# A minibinder against bacterial phosphoglycolate phosphatase

Target, a bacterial phosphoglycolate phosphatase: MIEVVLWDNDGLLIDSEAVFFDLTRQVFAGAGYDLSAHYWGIEYLGKARRTREVAEEFGMASRLIDEVIELRDQRFFEALQRPLPLRPGVRDTLDSLRGKVRHGLVTGSPRDKVDLMHHHSGLEGYFDVIVTCDDVTQTKPHPEPYRKAMERFGLDPARCLAVEDSERGLASAHAAGISCIVVPNPLTRIQQFKDAYAVEEEVSGVMKYLG

Starting design, a 65-residue minibinder: MTISEQIEELRAEKVEVFKRFSFLDSRIKEDGGPTEEQEKERKRLKAADKYLRSLIKELQKIKNQ

Backbone model:
């Protein structure tokens, strides 16, 4: 019996990856380079290449790369001062599961970023345990973030269900022995979801697996 | 100053700490790792954020009761 759902954040609950991509695309365009969603989904989100590496592949000079990254980061920080959109069905799904399962968050983002995003998007108080990159030495796809979450709940993998949007997050949950539902977003839809327990169109699809 | 205004001030301070952290952390990531001084500053900013988060939580408890 599943007792806990372990949720990713970026690109699953909050559509932060779409915002970050769009801002990156805009600064690349301003520098004369056309960054596609397809390329970004594979190289940045899938392979975890740094923005610098992506820009180098386009032939940007080092000084220009510094400028576009700084501008993108400034604009993203400004975007974080406002509510970022929730992915479809997120609030309703979390509310529907209240009292039926406990909720944990397992994110590669730092805690202060999560706090800010959840404050503005109305997700404060939904999660009994929050594991961020600040809590681990090795990030996704390493299993440590999910192992840390299970440790804090005091549960084994058989009582947990993970929900992710990407193959990197899926790999992390799978390596921790946790069944993982993947809910891709437009940037990650092109990835391979080997070993996913299931792939769903929306977060609400998770309810099919909780009895 | 009301409890709500105190919380708002702490949230604004937390945002300023996050601003400094986010630019530092992005620089560290994009440059392939921190210098010793950058790591020390990153740790200081994380500690400040943790402290501010605990103060806000405590004030929220008081406000709700």
């Amino acid at each position: 019996m599943i007792e806990v759902v372990l949720w990713d954040n970026d690109g699953l609950l909050i559509d932060s990856e779409a915002v970050f991509f769009d801002l990156t695309r805009q600064v690349f365009a301003g520098a004369g380079y056309d960054l596609s969603a397809h390329y970004w989904g594979i190289e940045y989100l899938g392979k975890a290449r740094r923005t610098r590496e992506v820009a180098e592949e386009f032939g940007m000079a080092s000084r220009l790369i510094d400028e576009v990254i700084e501008l993108r980061d400034q604009r993203f920080f400004e975007a974080l001062q406002r509510p970022l959109p929730l992915r479809p069905g997120v609030r309703d799904t979390l509310d529907s599961l209240r009292g039926k399962v406990r909720h944990g968050l397992v994110t590669g983002s730092p805690r202060d970023k999560v706090d800010l995003m959840h404050h503005h998007s109305g997700l404060e108080g939904y999660f009994d345990v929050i594991v961020t990159c600040d809590d681990v030495t090795q990030t996704k796809p390493h299993p440590e973030p999910y192992r840390k979450a299970m440790e804090r709940f005091g549960l084994d993998p058989a009582r947990c269900l993970a929900v992710e949007d990407s193959e990197r997050g899926l790999a992390s949950a799978h390596a921790a022995g946790i069944s993982c539902i993947v809910v891709p977003n437009p940037l990650t839809r092109i990835q391979q979801f080997k070993d996913a327990y299931a792939v769903e169109e929306e977060v609400s699809g998770v309810m099919k697996y909780l009895g | 100053m009301t409890i709500s205004e105190q919380i708002e001030e702490l949230r604004a301070e937390k945002v300023e700490v996050f601003k400094r952290f986010s630019f530092l952390d992005s620089r560290i990531k994009e440059d392939g790792g921190p210098t010793e001084e950058q790591e020390k500053e990153r740790k200081r900013l994380k500690a400040a954020d943790k402290y501010l988060r605990s103060l806000i939580k405590e004030l929220q408890k008081i406000k709700n009761q």

The site on the target was mostly helical. It held a nonpolar patch formed by F77, L80 and L116, a charged stretch including R111, D112 and D115, and a polar region around R50, T51 and R52. The binder laid its first helix across these, while its second helix met the charged stretch and target D134.

All structures and binding effects described here came from computation, not measurement. In each round, a script made one or more swaps in the parent, meaning the best design up to that point.

## The first helix and the charged stretch

Round 1 paired R11L with F23N, both in the binder's first helix. R11 had rested against target H119 and formed a salt bridge with target E124, while F23 had lain against target D73, Q74 and F77. With these swaps, the design ranked far below the parent in predicted binding. No reliable bound arrangement emerged. Leucine cannot form a salt bridge and asparagine lacks a broad ring face, so either swap could have been responsible.

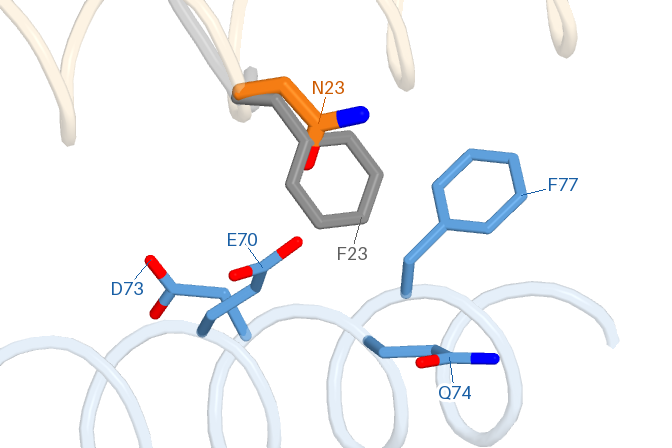
F23N, with the variant overlaid on the parent's pose, showing the old side chain in gray, the new one in orange and target E70, D73, Q74 and F77 in blue. Only one of the repeated predictions is pictured each time, with dashes for its possible hydrogen bonds; the text goes by what most predictions agree on, which may be fewer bonds.

Round 2 combined K29D in the first helix with R53F in the second. K29 had hydrogen-bonded to target Y44. R53 had formed a salt bridge with target D115 while lying against target R111, a residue of like charge. In this variant, the modelled interaction was greatly weakened, and the binder could not be placed with confidence. Both swaps removed positive charge, and losing the partner for target D115 was one plausible cause.

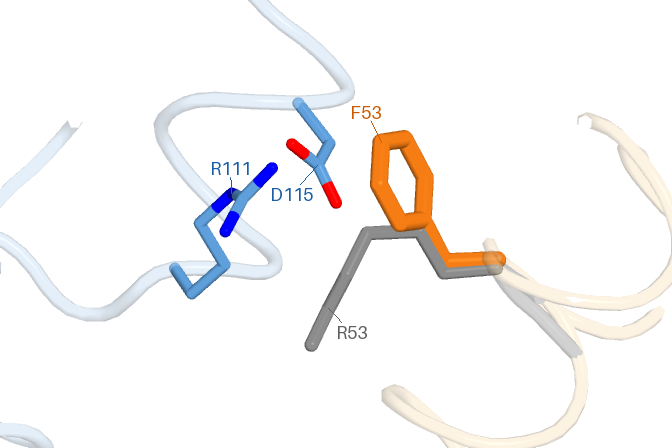
R53F beside target R111 and D115, with the variant overlaid on the parent's pose.

Round 3 tried R53H alone, changing the arginine that met target R111 and D115. The verdict was that it was predicted to bind far worse, again without a dependable pose. Histidine is shorter than arginine and mostly uncharged at neutral pH, so it probably could not maintain the salt bridge. That attraction seemed to outweigh any repulsion from target R111.

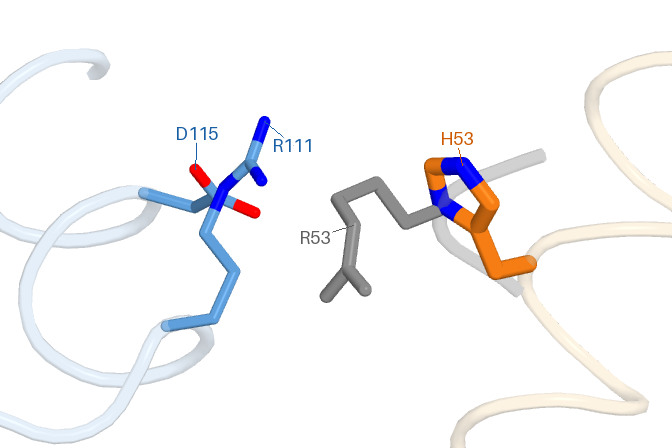
R53H beside target R111 and D115.

## Around target F77

Round 4 made F18W in the first helix, where the phenylalanine had sat among target F77, L80, D112, K113 and L116. The swap was expected to leave the binder far less able to bind. No convincing complex was found. The larger double ring of tryptophan may not have fitted a space bordered so closely by target side chains.

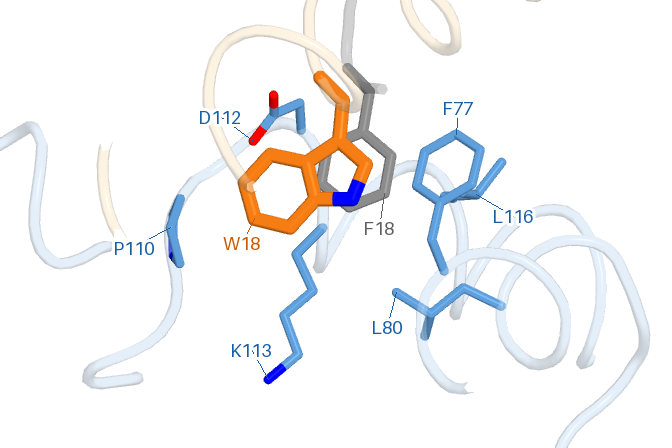
F18W among target F77, L80, P110, D112, K113 and L116.

Round 5 made K19R at the next binder position, whose lysine had leaned on target F77. In the prediction, the variant seemed to bind more strongly than the parent, and it became the new parent. R19 touched the same target residue, so the contacts alone did not explain the gain. Arginine keeps the positive charge, and its flat end group may lie more favorably against an aromatic ring.

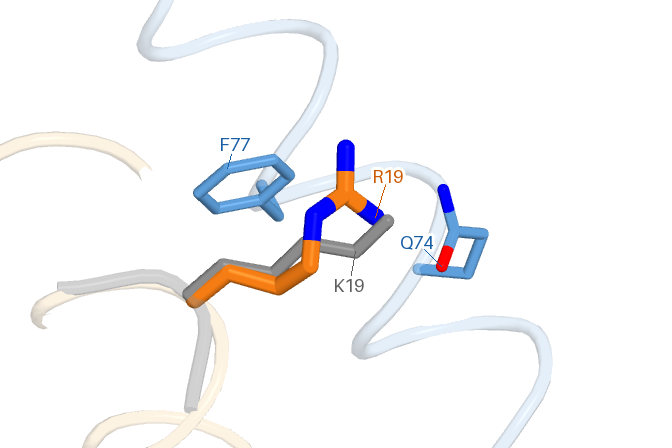
K19R near target Q74 and F77.

Round 6 tried F23T, replacing the ring that covered target D73, Q74 and F77. Binding was expected to fall steeply, and the swap was dropped. T23 made no lasting contact with the target. Elsewhere, binder F21 lost touch with target D112, and binder E30 lost hydrogen bonds to target T51 and R52. Threonine was probably too small to span the gap, and the wider losses suggested that the ring helped seat the whole helix.

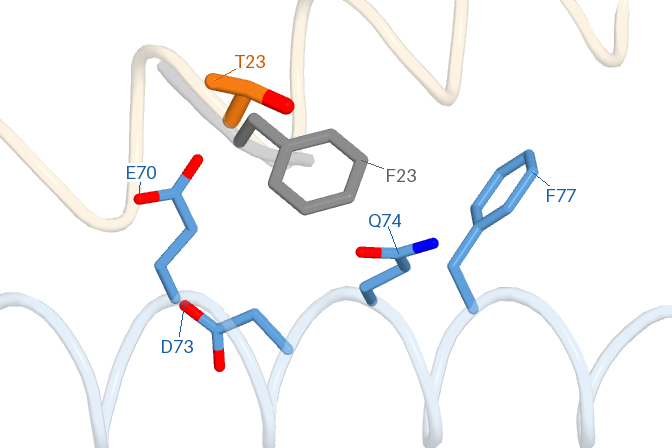
F23T facing target E70, D73, Q74 and F77.

Round 7 combined F18Y with Y51V. F18 had been nestled among target F77, L80, D112, K113 and L116, whereas binder Y51, in the second helix, had no consistent contact with the target. With both swaps, the design ranked above the parent in predicted binding, and both were carried forward. Y18 kept the same neighbors, and V51 stayed off the interface. Tyrosine preserves the six-membered ring and adds a hydroxyl that may suit the charged target residues D112 and K113. The credit could not be assigned to either swap, however.

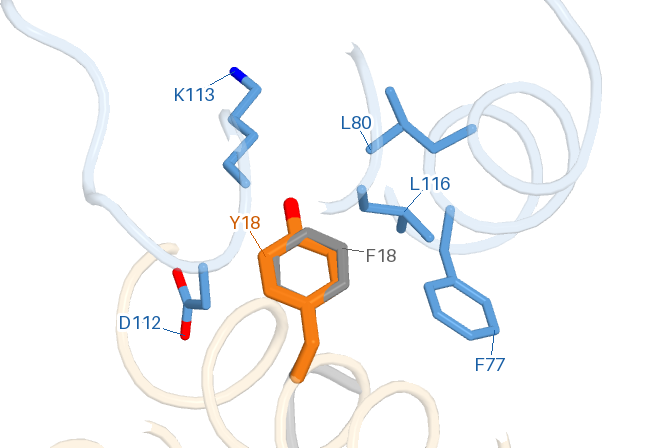
F18Y among target F77, L80, D112, K113 and L116.

## Facing target P110, D112 and D115

Round 8 brought together K14F, F21W and K29R, all in the first helix. K14 had lain against target D115 in a salt bridge, F21 had covered target P110 and D112, and K29 in this parent only grazed target R50. In this variant, the computed interaction was much weakened.

F14 touched target D112 instead, W21 kept only target P110, and R29 still just brushed target R50. Binder R53 lost its own salt bridge to target D115, binder R11 lost a hydrogen bond to target H119, and binder D31 came close to the like charge of target D66. Leaving target D115 without its positive partners was a likely cost, though the swaps were not separated here.

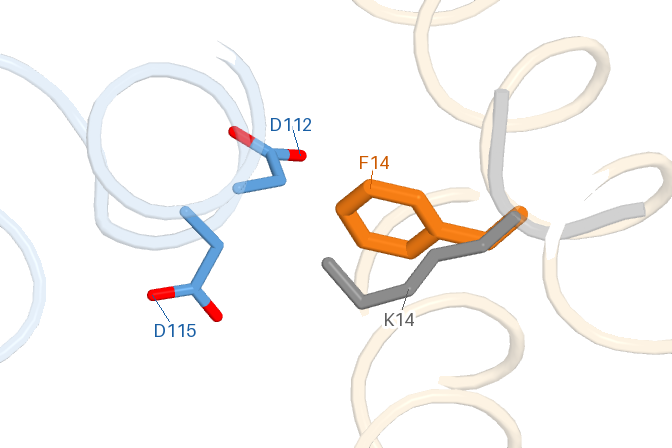
K14F beside target D112 and D115.

Round 9 made F21W alone, at the ring resting on target P110 and D112. The upshot was a variant predicted to bind worse, though by less than the triple swap. W21 again kept target P110 and lost D112, and the salt bridge from binder D31 to target R52 disappeared. The bulkier ring may have nudged the helix out of position. The swap was not kept.

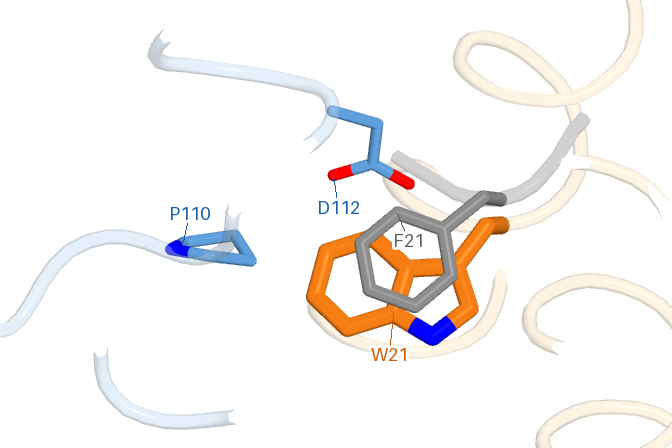
F21W against target P110 and D112.

## The nonpolar patch and its rim

Round 10 paired F23V with R53K. F23 had contacted target D73, Q74 and F77, and R53 had contacted target R111 and D115. The pair was predicted to leave the binder much less able to bind, and no trustworthy pose was obtained. Valine is still nonpolar and lysine still positive, so preserving the chemical class was apparently not enough at one or both positions. Reach and shape probably mattered too.

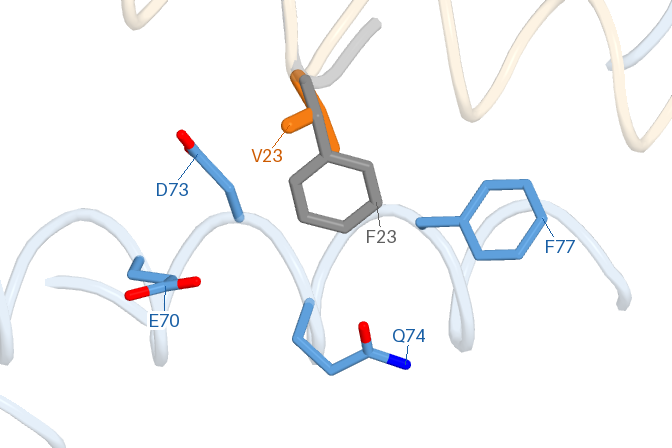
F23V facing target E70, D73, Q74 and F77, with the variant overlaid on the parent's pose.

Round 11 made R11K, V15A and Y18F along one face of the first helix. R11 had hydrogen-bonded to target H119 and paired with target E124. V15 had touched target F77, and Y18 had sat among target F77, L80, D112, K113 and L116. As modelled, the variant appeared to bind far less strongly than the parent.

Neither K11 nor A15 held on to the target, and F18 no longer reached target L80 or L116. Binder K14 parted from target D115 and binder F21 from target D112, although binder E30 gained a salt bridge to target R72. Phenylalanine at position 18 had reached the whole patch in the starting design, so the shorter side chains at 11 and 15 may have loosened this face.

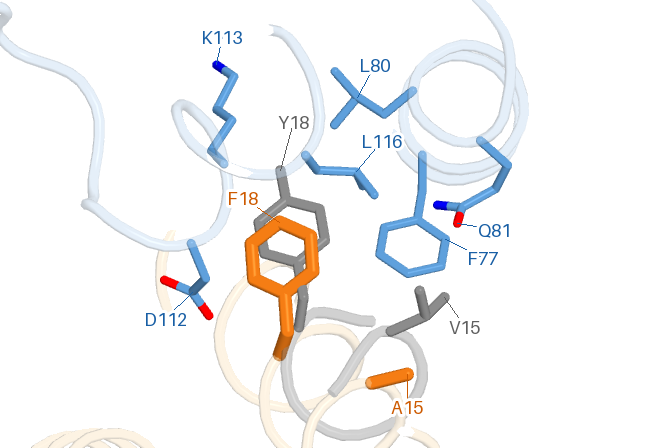
Y18F and V15A with target F77, L80, Q81, D112, K113 and L116.

Round 12 combined V15T, K29R and L55Q. V15 had rested on target F77, K29 had skimmed target R50, and L55 in the second helix had no regular target partner. For this set, binding was expected to rise, and all three swaps passed into the new parent. T15 kept target F77 and added target Q81, while R29 remained marginal and Q55 stayed off the interface. Threonine is shaped like valine but carries a hydroxyl, which may suit a spot between an aromatic ring and a polar amide. Its contribution was not isolated.

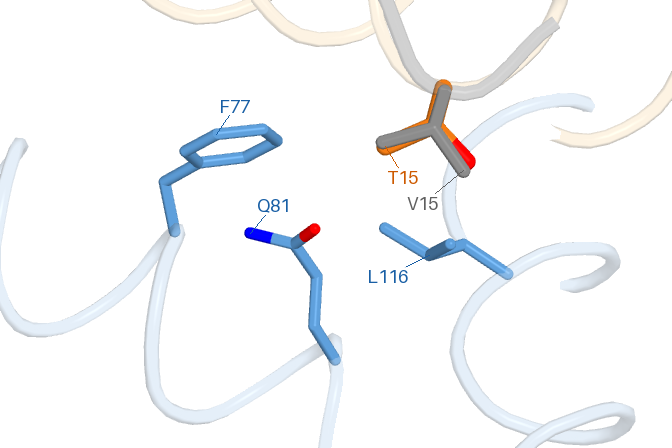
V15T near target F77, Q81 and L116.

## From target D134 across to H119

Round 13 tried K46L in the second helix, where the lysine had lain against target D134 and formed a salt bridge with it. With K46L, the design ranked alongside the parent in predicted binding, and the parent was retained. L46 still touched target D134 without the charge pairing, and binder E30 gained a salt bridge to target R72. Either the original bridge contributed little or the new one offset its loss.

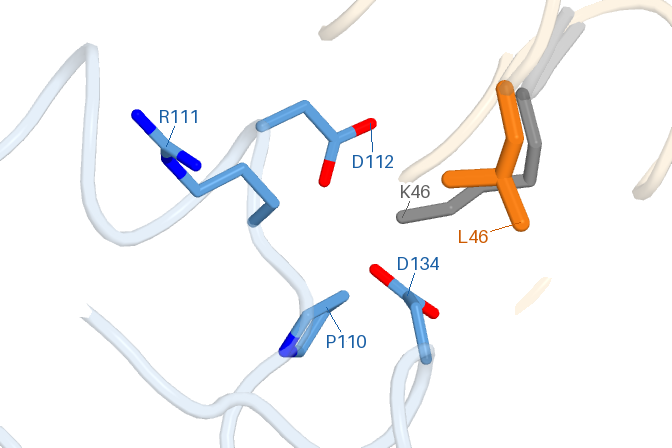
K46L with target P110, R111, D112 and D134.

Round 14 made Y18Q, replacing the ring set among target F77, L80, D112, K113 and L116. In this variant, the predicted interaction was sharply weakened. Q18 reached only target F77, and binder R11 came away from target H119 and E124. Binder S22 now met target F77, and binder R29 and E30 both approached target R72, suggesting that the helix had shifted. A flexible polar side chain probably could not fill the space that a six-membered ring had occupied.

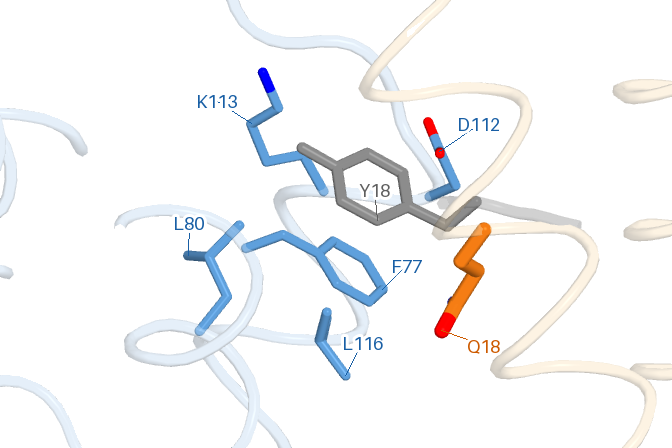
Y18Q among target F77, L80, D112, K113 and L116.

Round 15 combined R11Y, T15R and R53W. R11 had engaged target H119 and E124, T15 had touched target F77 and Q81, and R53 had met target R111 and D115. The outcome was a variant predicted to bind far worse, so the parent stayed.

Y11 lay against target H119 and hydrogen-bonded to target E124. R15 left target F77, hydrogen-bonding to target Q81 and touching L116, while W53 rested on target D115. Binder E8 and Q60 added hydrogen bonds to target H119 and E124, respectively. These new contacts apparently did not make up for the salt bridges lost at binder positions 11 and 53, though no single swap could be blamed.

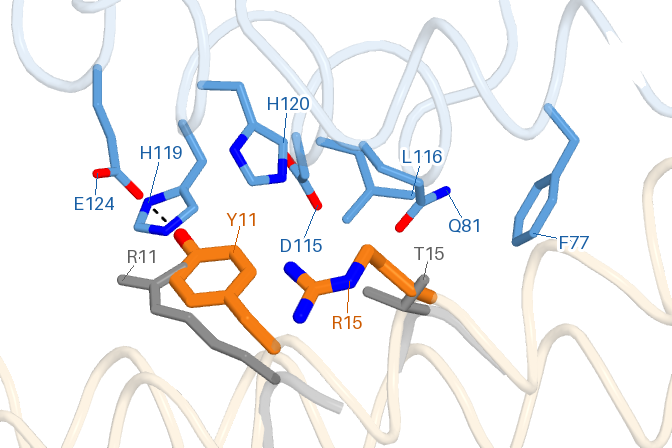
T15R and R11Y with target F77, Q81, D115, L116, H119, H120 and E124.

## The whole interface

The best design came from round 12 and ranked far above the start in predicted binding, with a confidently modelled interface. It carried V15T, F18Y, K19R, K29R, Y51V and L55Q.

Final design: MTISEQIEELRAEKTEVYRRFSFLDSRIREDGGPTEEQEKERKRLKAADKVLRSQIKELQKIKNQ

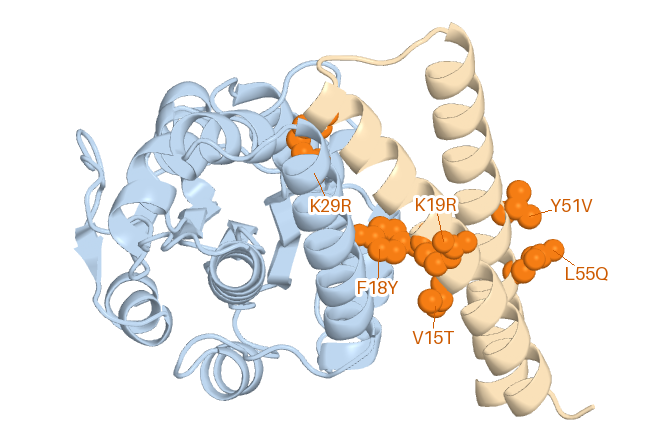
The final complex, with the target in pale blue, the binder in pale orange and the side chains that differ from the start as orange spheres.

The predictions favored a binder with six-membered aromatic rings along its first helix: tyrosine or phenylalanine at 18 against the nonpolar patch, phenylalanine at 21 over target P110 and D112, and phenylalanine at 23 against target D73 and Q74. Beside target F77, arginine was preferred to lysine at binder position 19, and threonine at 15 belonged to a favored combination.

Around those rings, the favored designs kept positive side chains opposite target acids, with binder R11 at target E124 and binder K14 and R53 at target D115. Of these, only R53 was tested alone. Binder S26, E30 and D31 made polar contacts with target D73 and the R50 to R52 segment, but were never varied. Binder position 46 accepted either lysine or leucine.

The predictions argued against tryptophan at binder positions 18 and 21, against removing the ring at 18 or 23, and against replacing the arginine at 53. More tentatively, they disfavored giving up the salt bridges at 11 and 14, even when the replacements found other contacts.